The target is the flagellar export protein FliJ from Hyphomicrobiales.

Target sequence: MTSRTDRLRQLVELQKQLKAIHEIRHAGLVREAAAAREEADALMAQSAEQSPVASVFADLYTRRIGAALVRKDEKDRLAREEAGRIASETARANIVRRYYQEALLQEERIAAEREALETITRQVTEK

Starting minibinder sequence: MDDEKRAILRELIALARAAEDASGDDERADELDNRILSILREALRRAPDGDKDFDIEFLSDILFFLDADPEEQAEWFGID

The predicted pose of the binder on its target:
């Protein structure tokens, strides 16, 4: 295996690790958006109760519900950005993997040609 | 990509080309490639920690363009 072919193999592995970082970030953002939506839903349920606590703090419930929904929307936006990065890294990794596969095929062709020549040389020098 | 990062990537491409030119000298080629890969592995190891000085987009560019066709490298970075 040539130096370039071995480097390409390792670059493909590093690109997989980079993509995995974005996948982990994406999953975390999706979980945070879901948690923010659950918080908003819980606050809406509490606010809908006709209790002394709910009526006294109505403005607080409204502000906290709004803040939770804003946080959900921000996490959704960030998750979409990470999904775009996952797609971009996937496309880049596919291209570098093609370079690696072509380098391997070229080395295989060269090795087969060398073996054929060595076989012919042996036959000529061996009676 | 800013000019400083472009210059760093140009230097890394030059090191990769030097490793290819030294392929008849396996020790030299391995030394050059190990230097490049060690830097990249360390950068990836640190990325999940959320280092605010870490530029993951620059790392993606390095991994993609390091072995790109010379024509693409020239168009992207002015490297002949």
């Amino acid at each position: 295996m040539t130096s370039r072919t071995d480097r390409l193999r390792q670059l493909v592995e590093l690109q997989k690790q980079l993509k995995a970082i974005h996948e982990i970030r994406h999953a975390g953002l999706v979980r945070e958006a879901a948690a923010a939506r659950e918080e908003a839903d819980a606050l809406m349920a509490q606010s809908a109760e006709q209790s002394p606590v709910a009526s006294v703090f109505a403005d607080l419930y409204t502000r906290r519900i709004g803040a939770a929904l804003v946080r959900k929307d921000e996490k959704d936006r960030l998750a979409r950005e990470e999904a775009g990065r996952i797609a971009s890294e996937t496309a880049r990794a596919n291209i570098v993997r093609r370079y690696y596969q072509e380098a391997l095929l070229q080395e295989e062709r060269i090795a087969a040609e060398r073996e054929a020549l060595e076989t012919i040389t042996r036959q000529v020098t061996e009676k | 990509m800013d000019d400083e990062k472009r210059a760093i990537l140009r230097e890394l491409i030059a090191l990769a080309r030097a490793a290819e030119d030294a392929s008849g000298d396996d020790e030299r080629a391995d030394e050059l490639d190990n230097r490049i890969l060690s830097i990249l592995r360390e950068a990836l190891r640190r990325a999940p920690d959320g280092d605010k000085d870490f530029d993951i987009e620059f790392l993606s560019d390095i991994l993609f363009f390091l072995d790109a066709d010379p024509e693409e490298q020239a168009e992207w970075f002015g490297i002949d």

Every structure and every effect on binding described here came from computation, not from an experiment.

## Variant 1: P48W

P48W, in the loop after the binder's second helix, ranked far lower than the starting design. The proline had rested against the target's I21, but with tryptophan the binder could not be placed reliably. Proline is compact and restricts the backbone, so the change may have both loosened the loop and added more bulk than the site could hold.

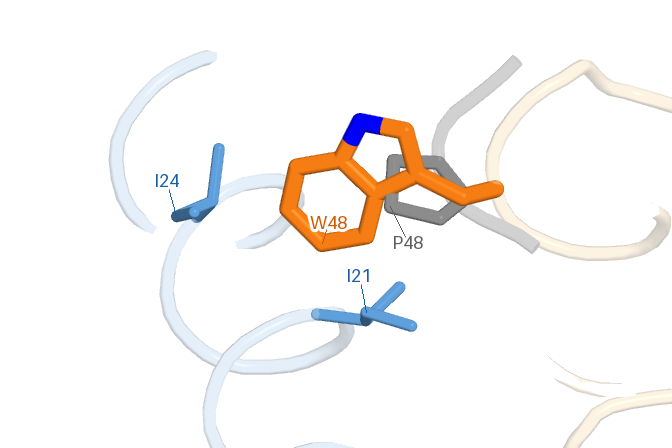
P48W beside the target's I21 and I24, with the old side chain in gray, the new one in orange and target residues in blue. Here and below, any dashes link polar atoms that lie close in one sampled model; the text counts only contacts that most of the models share.

## Variant 2: L66A

With L66A, in the binder's third helix, the modelled interface improved, and this variant became the best design so far. Alanine kept the leucine's contact with the target's L11. Elsewhere, the binder's D30 gained a hydrogen bond to the target's S3, while its L37 and R41 reached the target's R7 and L14, respectively. The binder's E20 lost its salt bridges to the target's R4 and R7. The smaller side chain may have let the second helix settle more favorably.

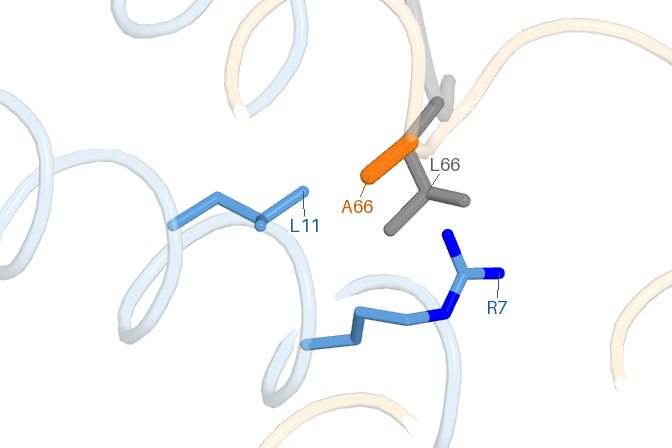
L66A with the target's R7 and L11.

## Variant 3: L63Y

L63Y, also in the third helix, was predicted to be very harmful. Leucine had nestled against the target's L14, Q15 and L18; tyrosine kept both leucines but traded Q15 for L11. The binder's D53 gained a salt bridge to the target's R25, while its D30, L44 and P48 lost contact with the target's S3, L18 and I21, respectively. Such scattered losses suggest that the larger ring shifted the whole binder.

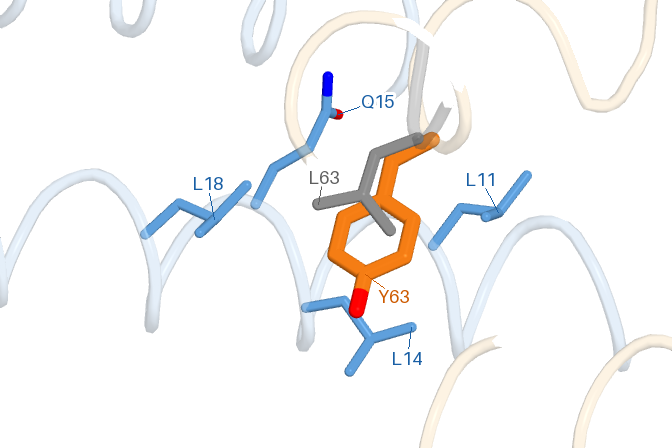
L63Y among the target's L11, L14, Q15 and L18.

## Variant 4: S60L

The modelled interface deteriorated sharply with S60L, in the third helix. Serine had formed hydrogen bonds with the target's E89 and R92, including one to R92 through the backbone, whereas the leucine variant had no dependable placement. Leucine lacks a hydroxyl and needs more room, so it probably suited this charged spot in neither chemistry nor size.

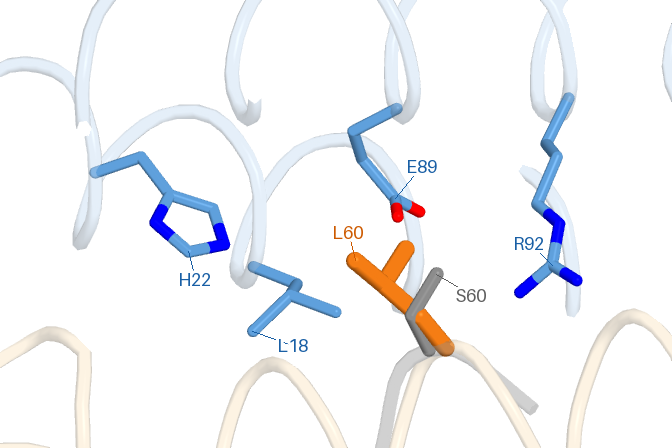
S60L, laid onto the earlier design's pose, with the target's L18, H22, E89 and R92.

## Variant 5: L63H

L63H ranked far below the best design so far. The leucine's contacts with the target's L14, Q15 and L18 gave way to an uncertain binding arrangement. Histidine is smaller than tyrosine, but it too is a flat ring with polar atoms, and likely a poor partner for the target's leucines.

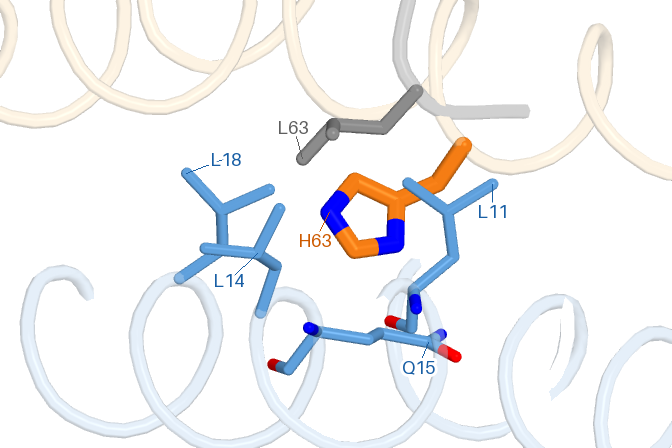
L63H with the target's L11, L14, Q15 and L18.

## Variant 6: F65D

F65D, in the third helix, was predicted to do considerable harm. Phenylalanine had only grazed the target's R92, and aspartate made no lasting contact with the target. Farther away, the binder's D33 and L37 no longer lay snugly against the target's R7. So slight an original contact hardly explains the result; the phenylalanine may instead have supported the binder's own fold.

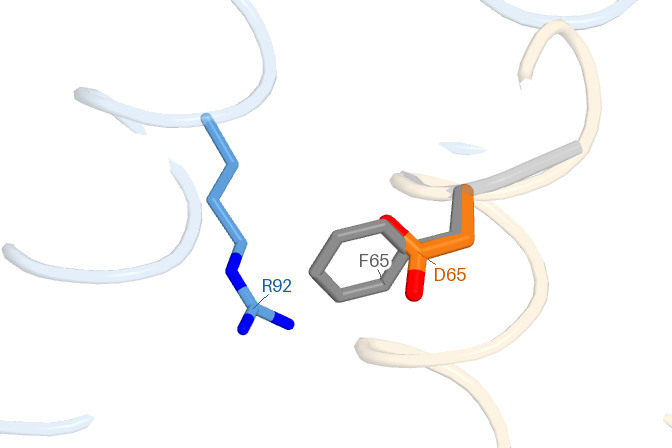
F65D near the target's R92.

## Variant 7: F64W

F64W, in the same helix, ranked lower than the best design so far. Tryptophan lay against the target's R92, I95 and V96, just as phenylalanine had, and the binder's L44 gained contact with the target's I21. These contacts do not explain the decline, though the larger ring may have fitted the same surface less comfortably.

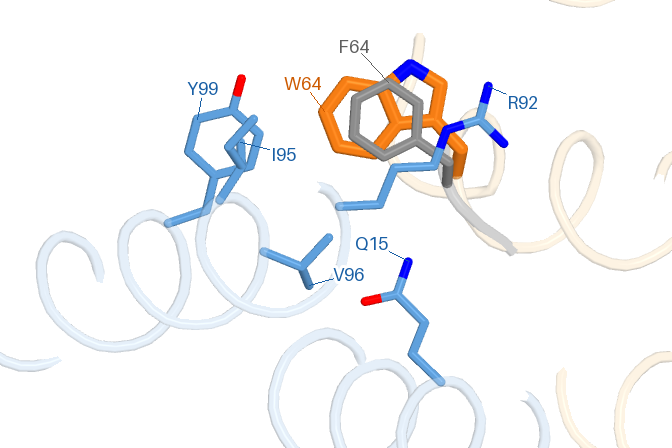
F64W with the target's Q15, R92, I95, V96 and Y99.

## Variant 8: L37I

L37I, in the second helix, was predicted to be harmless but no help, and was not kept. Isoleucine retained the leucine's contacts with the target's R7 and Q10 and also touched L11. The two side chains are alike in size and hydrophobicity, and this site apparently tolerated either shape.

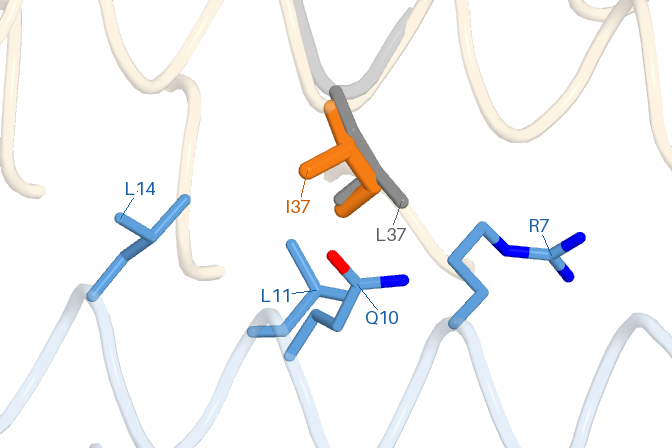
L37I with the target's R7, Q10, L11 and L14.

## Variant 9: F64R

With F64R, the modelled interface deteriorated severely. Phenylalanine had covered the target's R92, I95 and V96, but the arginine variant could not be positioned with any certainty. A positive charge would be expected to repel R92, and a flexible, polar side chain offers I95 and V96 little to replace a hydrophobic ring.

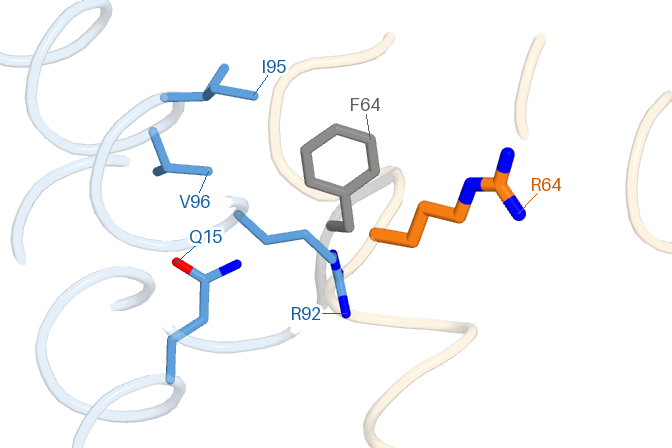
F64R with the target's Q15, R92, I95 and V96.

## Variant 10: D33L

D33L, in the second helix, ranked much lower. Aspartate had made a hydrogen bond to the target's S3 and lain along its R7, forming a salt bridge. With leucine, no reliable complex emerged. A hydrocarbon side chain can supply neither polar interaction, which suggests that this pairing helped anchor the binder near the target's N-terminus.

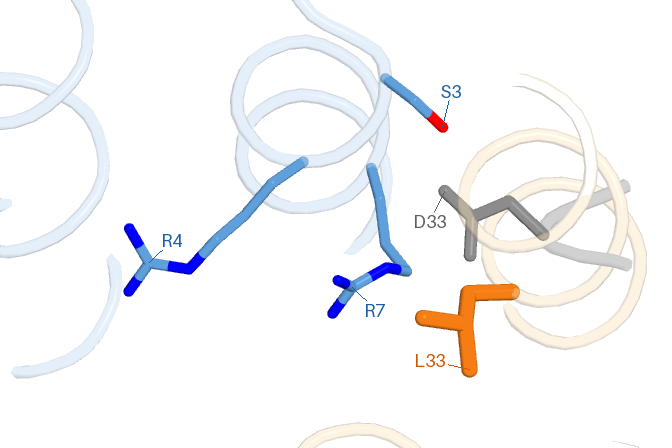
D33L, laid onto the earlier design's pose, with the target's S3, R4 and R7.

## Variant 11: L63Q

L63Q was predicted to be strongly harmful. Where leucine had fitted against the target's L14, Q15 and L18, glutamine left the binder's placement unresolved. Glutamine has no ring and is fairly close to leucine in size, so bulk alone seems an insufficient explanation at this position. Tyrosine, histidine and glutamine all brought polar groups to a patch that apparently favored pure hydrocarbon.

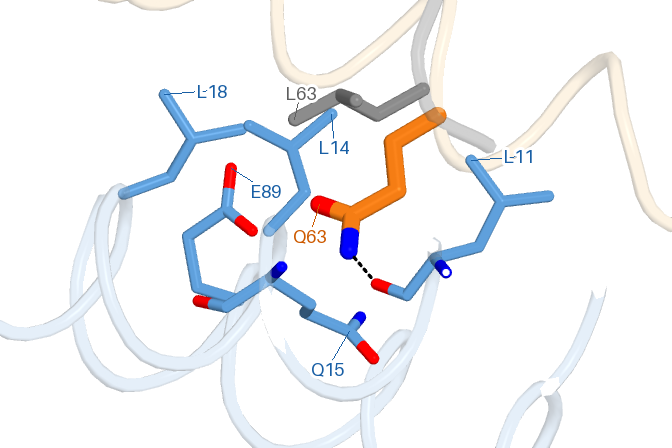
L63Q with the target's L11, L14, Q15, L18 and E89.

## Variant 12: I56R

I56R, in the third helix, ranked higher and joined L66A in the best design so far. Arginine preserved the isoleucine's contacts with the target's L18 and H22, reached R25, and added a hydrogen bond to H22 and a salt bridge to E82. It also came close to the like charges of the target's R25 and R85, and the binder's P48 lost contact with the target's I21. Arginine can lay its hydrocarbon stem against a surface while its tip finds polar partners, but this variant alone could not show which feature mattered.

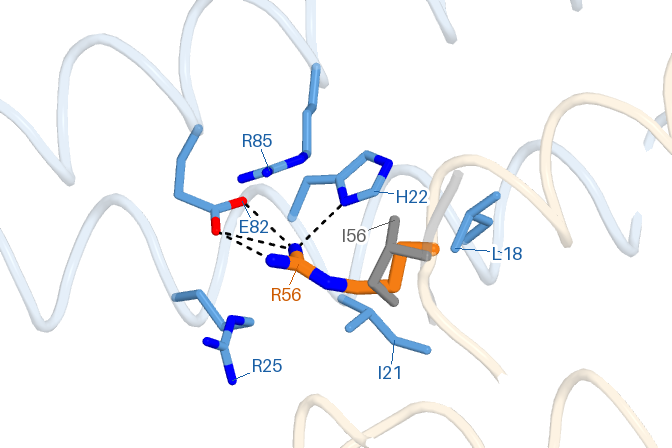
I56R with the target's L18, I21, H22, R25, E82 and R85.

## Variant 13: A19E

A19E, in the first helix, left the modelled interface about as good as before and was not carried forward. Alanine had made no consistent contact, while glutamate formed a salt bridge with the target's R7. Meanwhile, the binder's L37 lost a contact it had by then made with the target's L11. Since R7 already paired with the binder's D33 and D67, another acid may have had little to add.

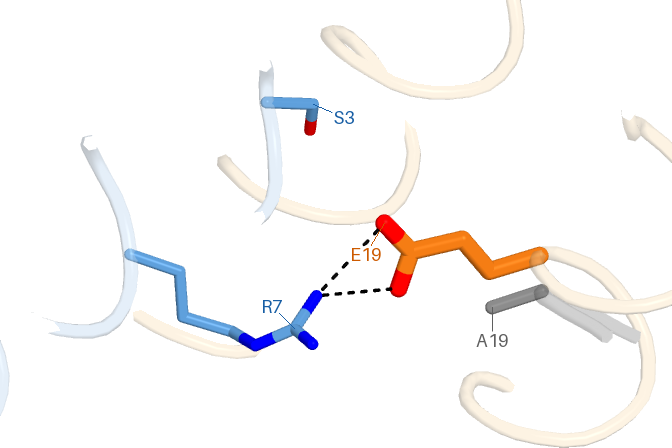
A19E near the target's S3 and R7.

## Variant 14: D67S

D67S, in the loop after the third helix, ranked about level with the best design so far, which stayed unchanged. Aspartate had formed salt bridges with the target's R4 and R7 and touched L8; serine touched the target's V96 instead. The binder's A66 gained a backbone hydrogen bond to the target's R7, and its L37 lost the target's L11. Either those salt bridges contributed little, or the new contacts made up for them.

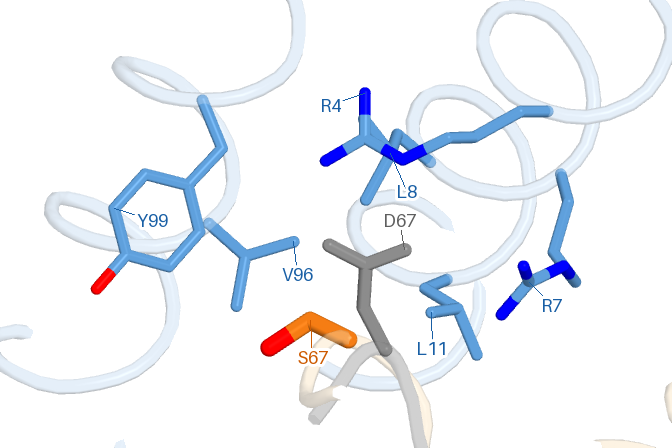
D67S with the target's R4, R7, L8, L11, V96 and Y99.

## Variant 15: I36M

The prediction for I36M, in the second helix, was essentially neutral, and the change was not adopted. Isoleucine had no persistent contact with the target, whereas the longer methionine reached its R7. The binder's L37 lost the target's R7 and L11, and its P48 regained the target's I21. Contacts seem to have been redistributed without net benefit.

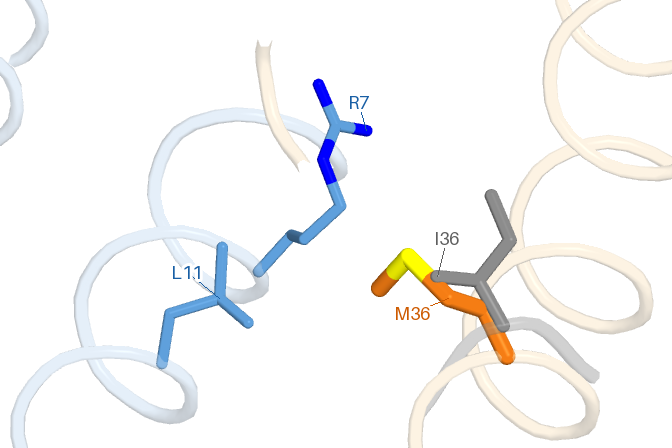
I36M with the target's R7 and L11.

## Variant 16: F64V

F64V made the modelled interface deteriorate greatly. Without the ring that had spanned the target's R92, I95 and V96, the binder found no trustworthy position. Valine is hydrophobic, but it is short and less suited to a helix. Together with tryptophan and arginine, it suggested that this site needed phenylalanine's size and shape as well as its nonpolar character.

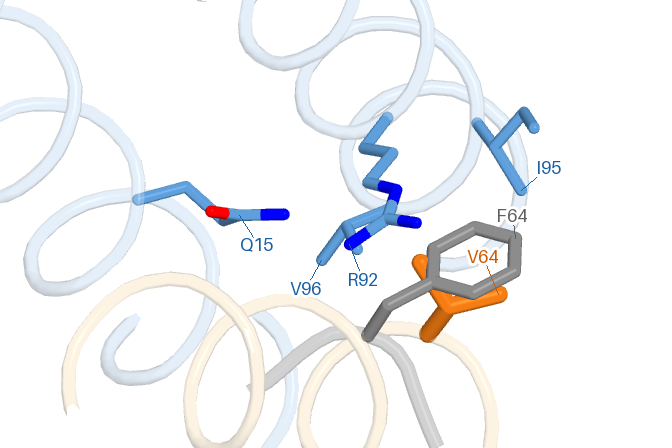
F64V with the target's Q15, R92, I95 and V96.

## Variant 17: D30E

D30E, in the second helix, ranked much the same as the best design so far and was set aside. Aspartate had formed a hydrogen bond with the target's S3, which the longer glutamate only brushed. That bond therefore appeared dispensable, perhaps because the binder's D33 also engaged S3.

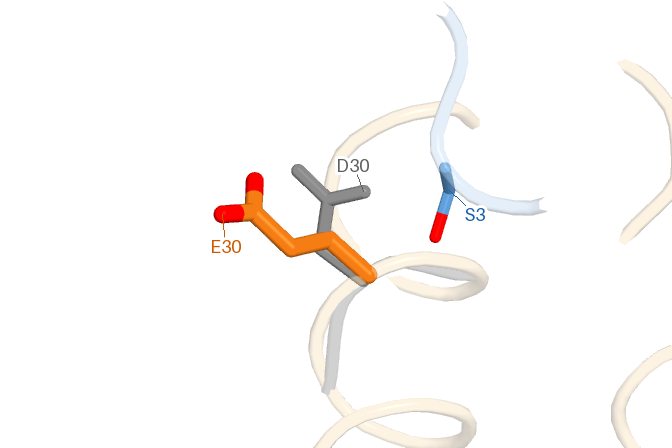
D30E beside the target's S3.

## Variant 18: R56T

R56T was predicted to be harmless, with no gain, so arginine stayed. Threonine kept contact with the target's L18 and H22 but gave up the hydrogen bond to H22, the salt bridge to E82 and the contact with R25. It also avoided the like charges of the target's R25 and R85, and the binder's A47 gained a backbone hydrogen bond to that R25. These gains and losses may have roughly cancelled.

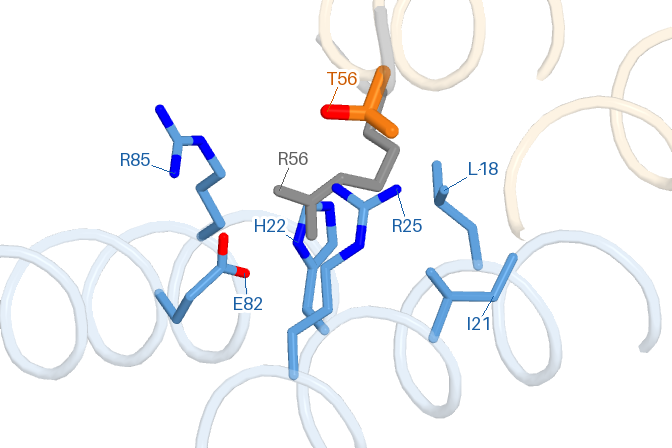
R56T with the target's L18, I21, H22, R25, E82 and R85.

## Variant 19: R56L

With R56L, the ranking again scarcely moved, and arginine was retained. Leucine lay against the target's L18, H22 and R25, without arginine's hydrogen bond, salt bridge or nearby like charges. Both threonine and leucine thus matched arginine without pairing with the target's E82, so that salt bridge did not seem essential. The contacts leave it unclear why the original isoleucine had done less well than arginine.

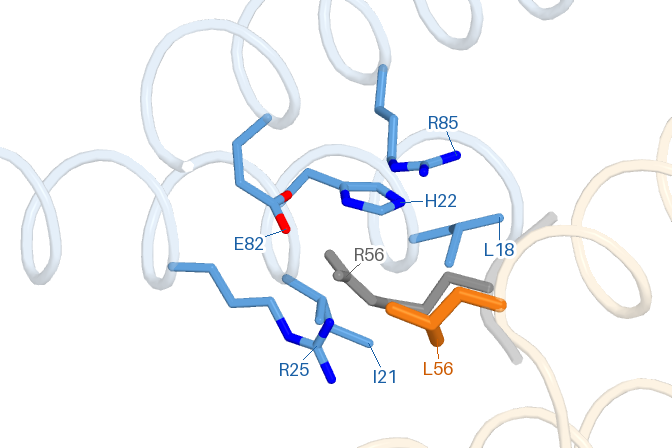
R56L with the target's L18, I21, H22, R25, E82 and R85.

## The final design

The best design overall carried L66A and I56R. It ranked far higher than the starting design, and its interface was predicted with confidence.

Final sequence: MDDEKRAILRELIALARAAEDASGDDERADELDNRILSILREALRRAPDGDKDFDREFLSDILFFADADPEEQAEWFGID

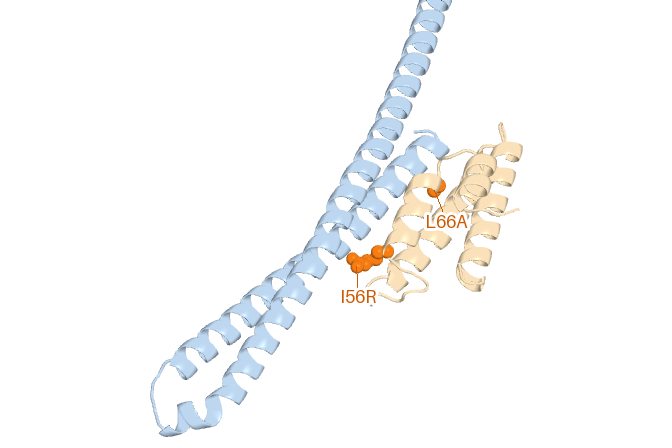
The whole final complex, with the target in pale blue, the binder in pale orange and the side chains that differ from the start as orange spheres.

## What FliJ wants from a binder

The predictions favored a binder whose second and third helices met the target's helices with closely fitted hydrophobic side chains. Binder position 63 called for leucine against the target's L14, Q15 and L18, and position 64 for phenylalanine against R92, I95 and V96. Position 37 accepted leucine or isoleucine, and a small alanine at 66 did better than leucine beside the target's L11.

Among polar contacts, the predictions favored aspartate at binder position 33, facing the target's S3 and R7, and serine at 60, facing E89 and R92. The binder's E57 and D61 formed salt bridges with the target's R85 and R92, and its R41 and L44 lay against the target's L14, but these positions were never varied. Position 56, over the target's L18 and H22, accepted arginine, threonine or leucine about equally.

The changes to avoid, by these predictions, were polar or ring-bearing replacements at binder position 63, larger, smaller or positively charged ones at 64, and leucine at 33 or 60. Proline at 48 and phenylalanine at 65 were also worth keeping, though each was tested against only one alternative. Adding a salt bridge at 19 or giving up those at 67 made little predicted difference, so a contact's presence alone was a poor guide to its worth.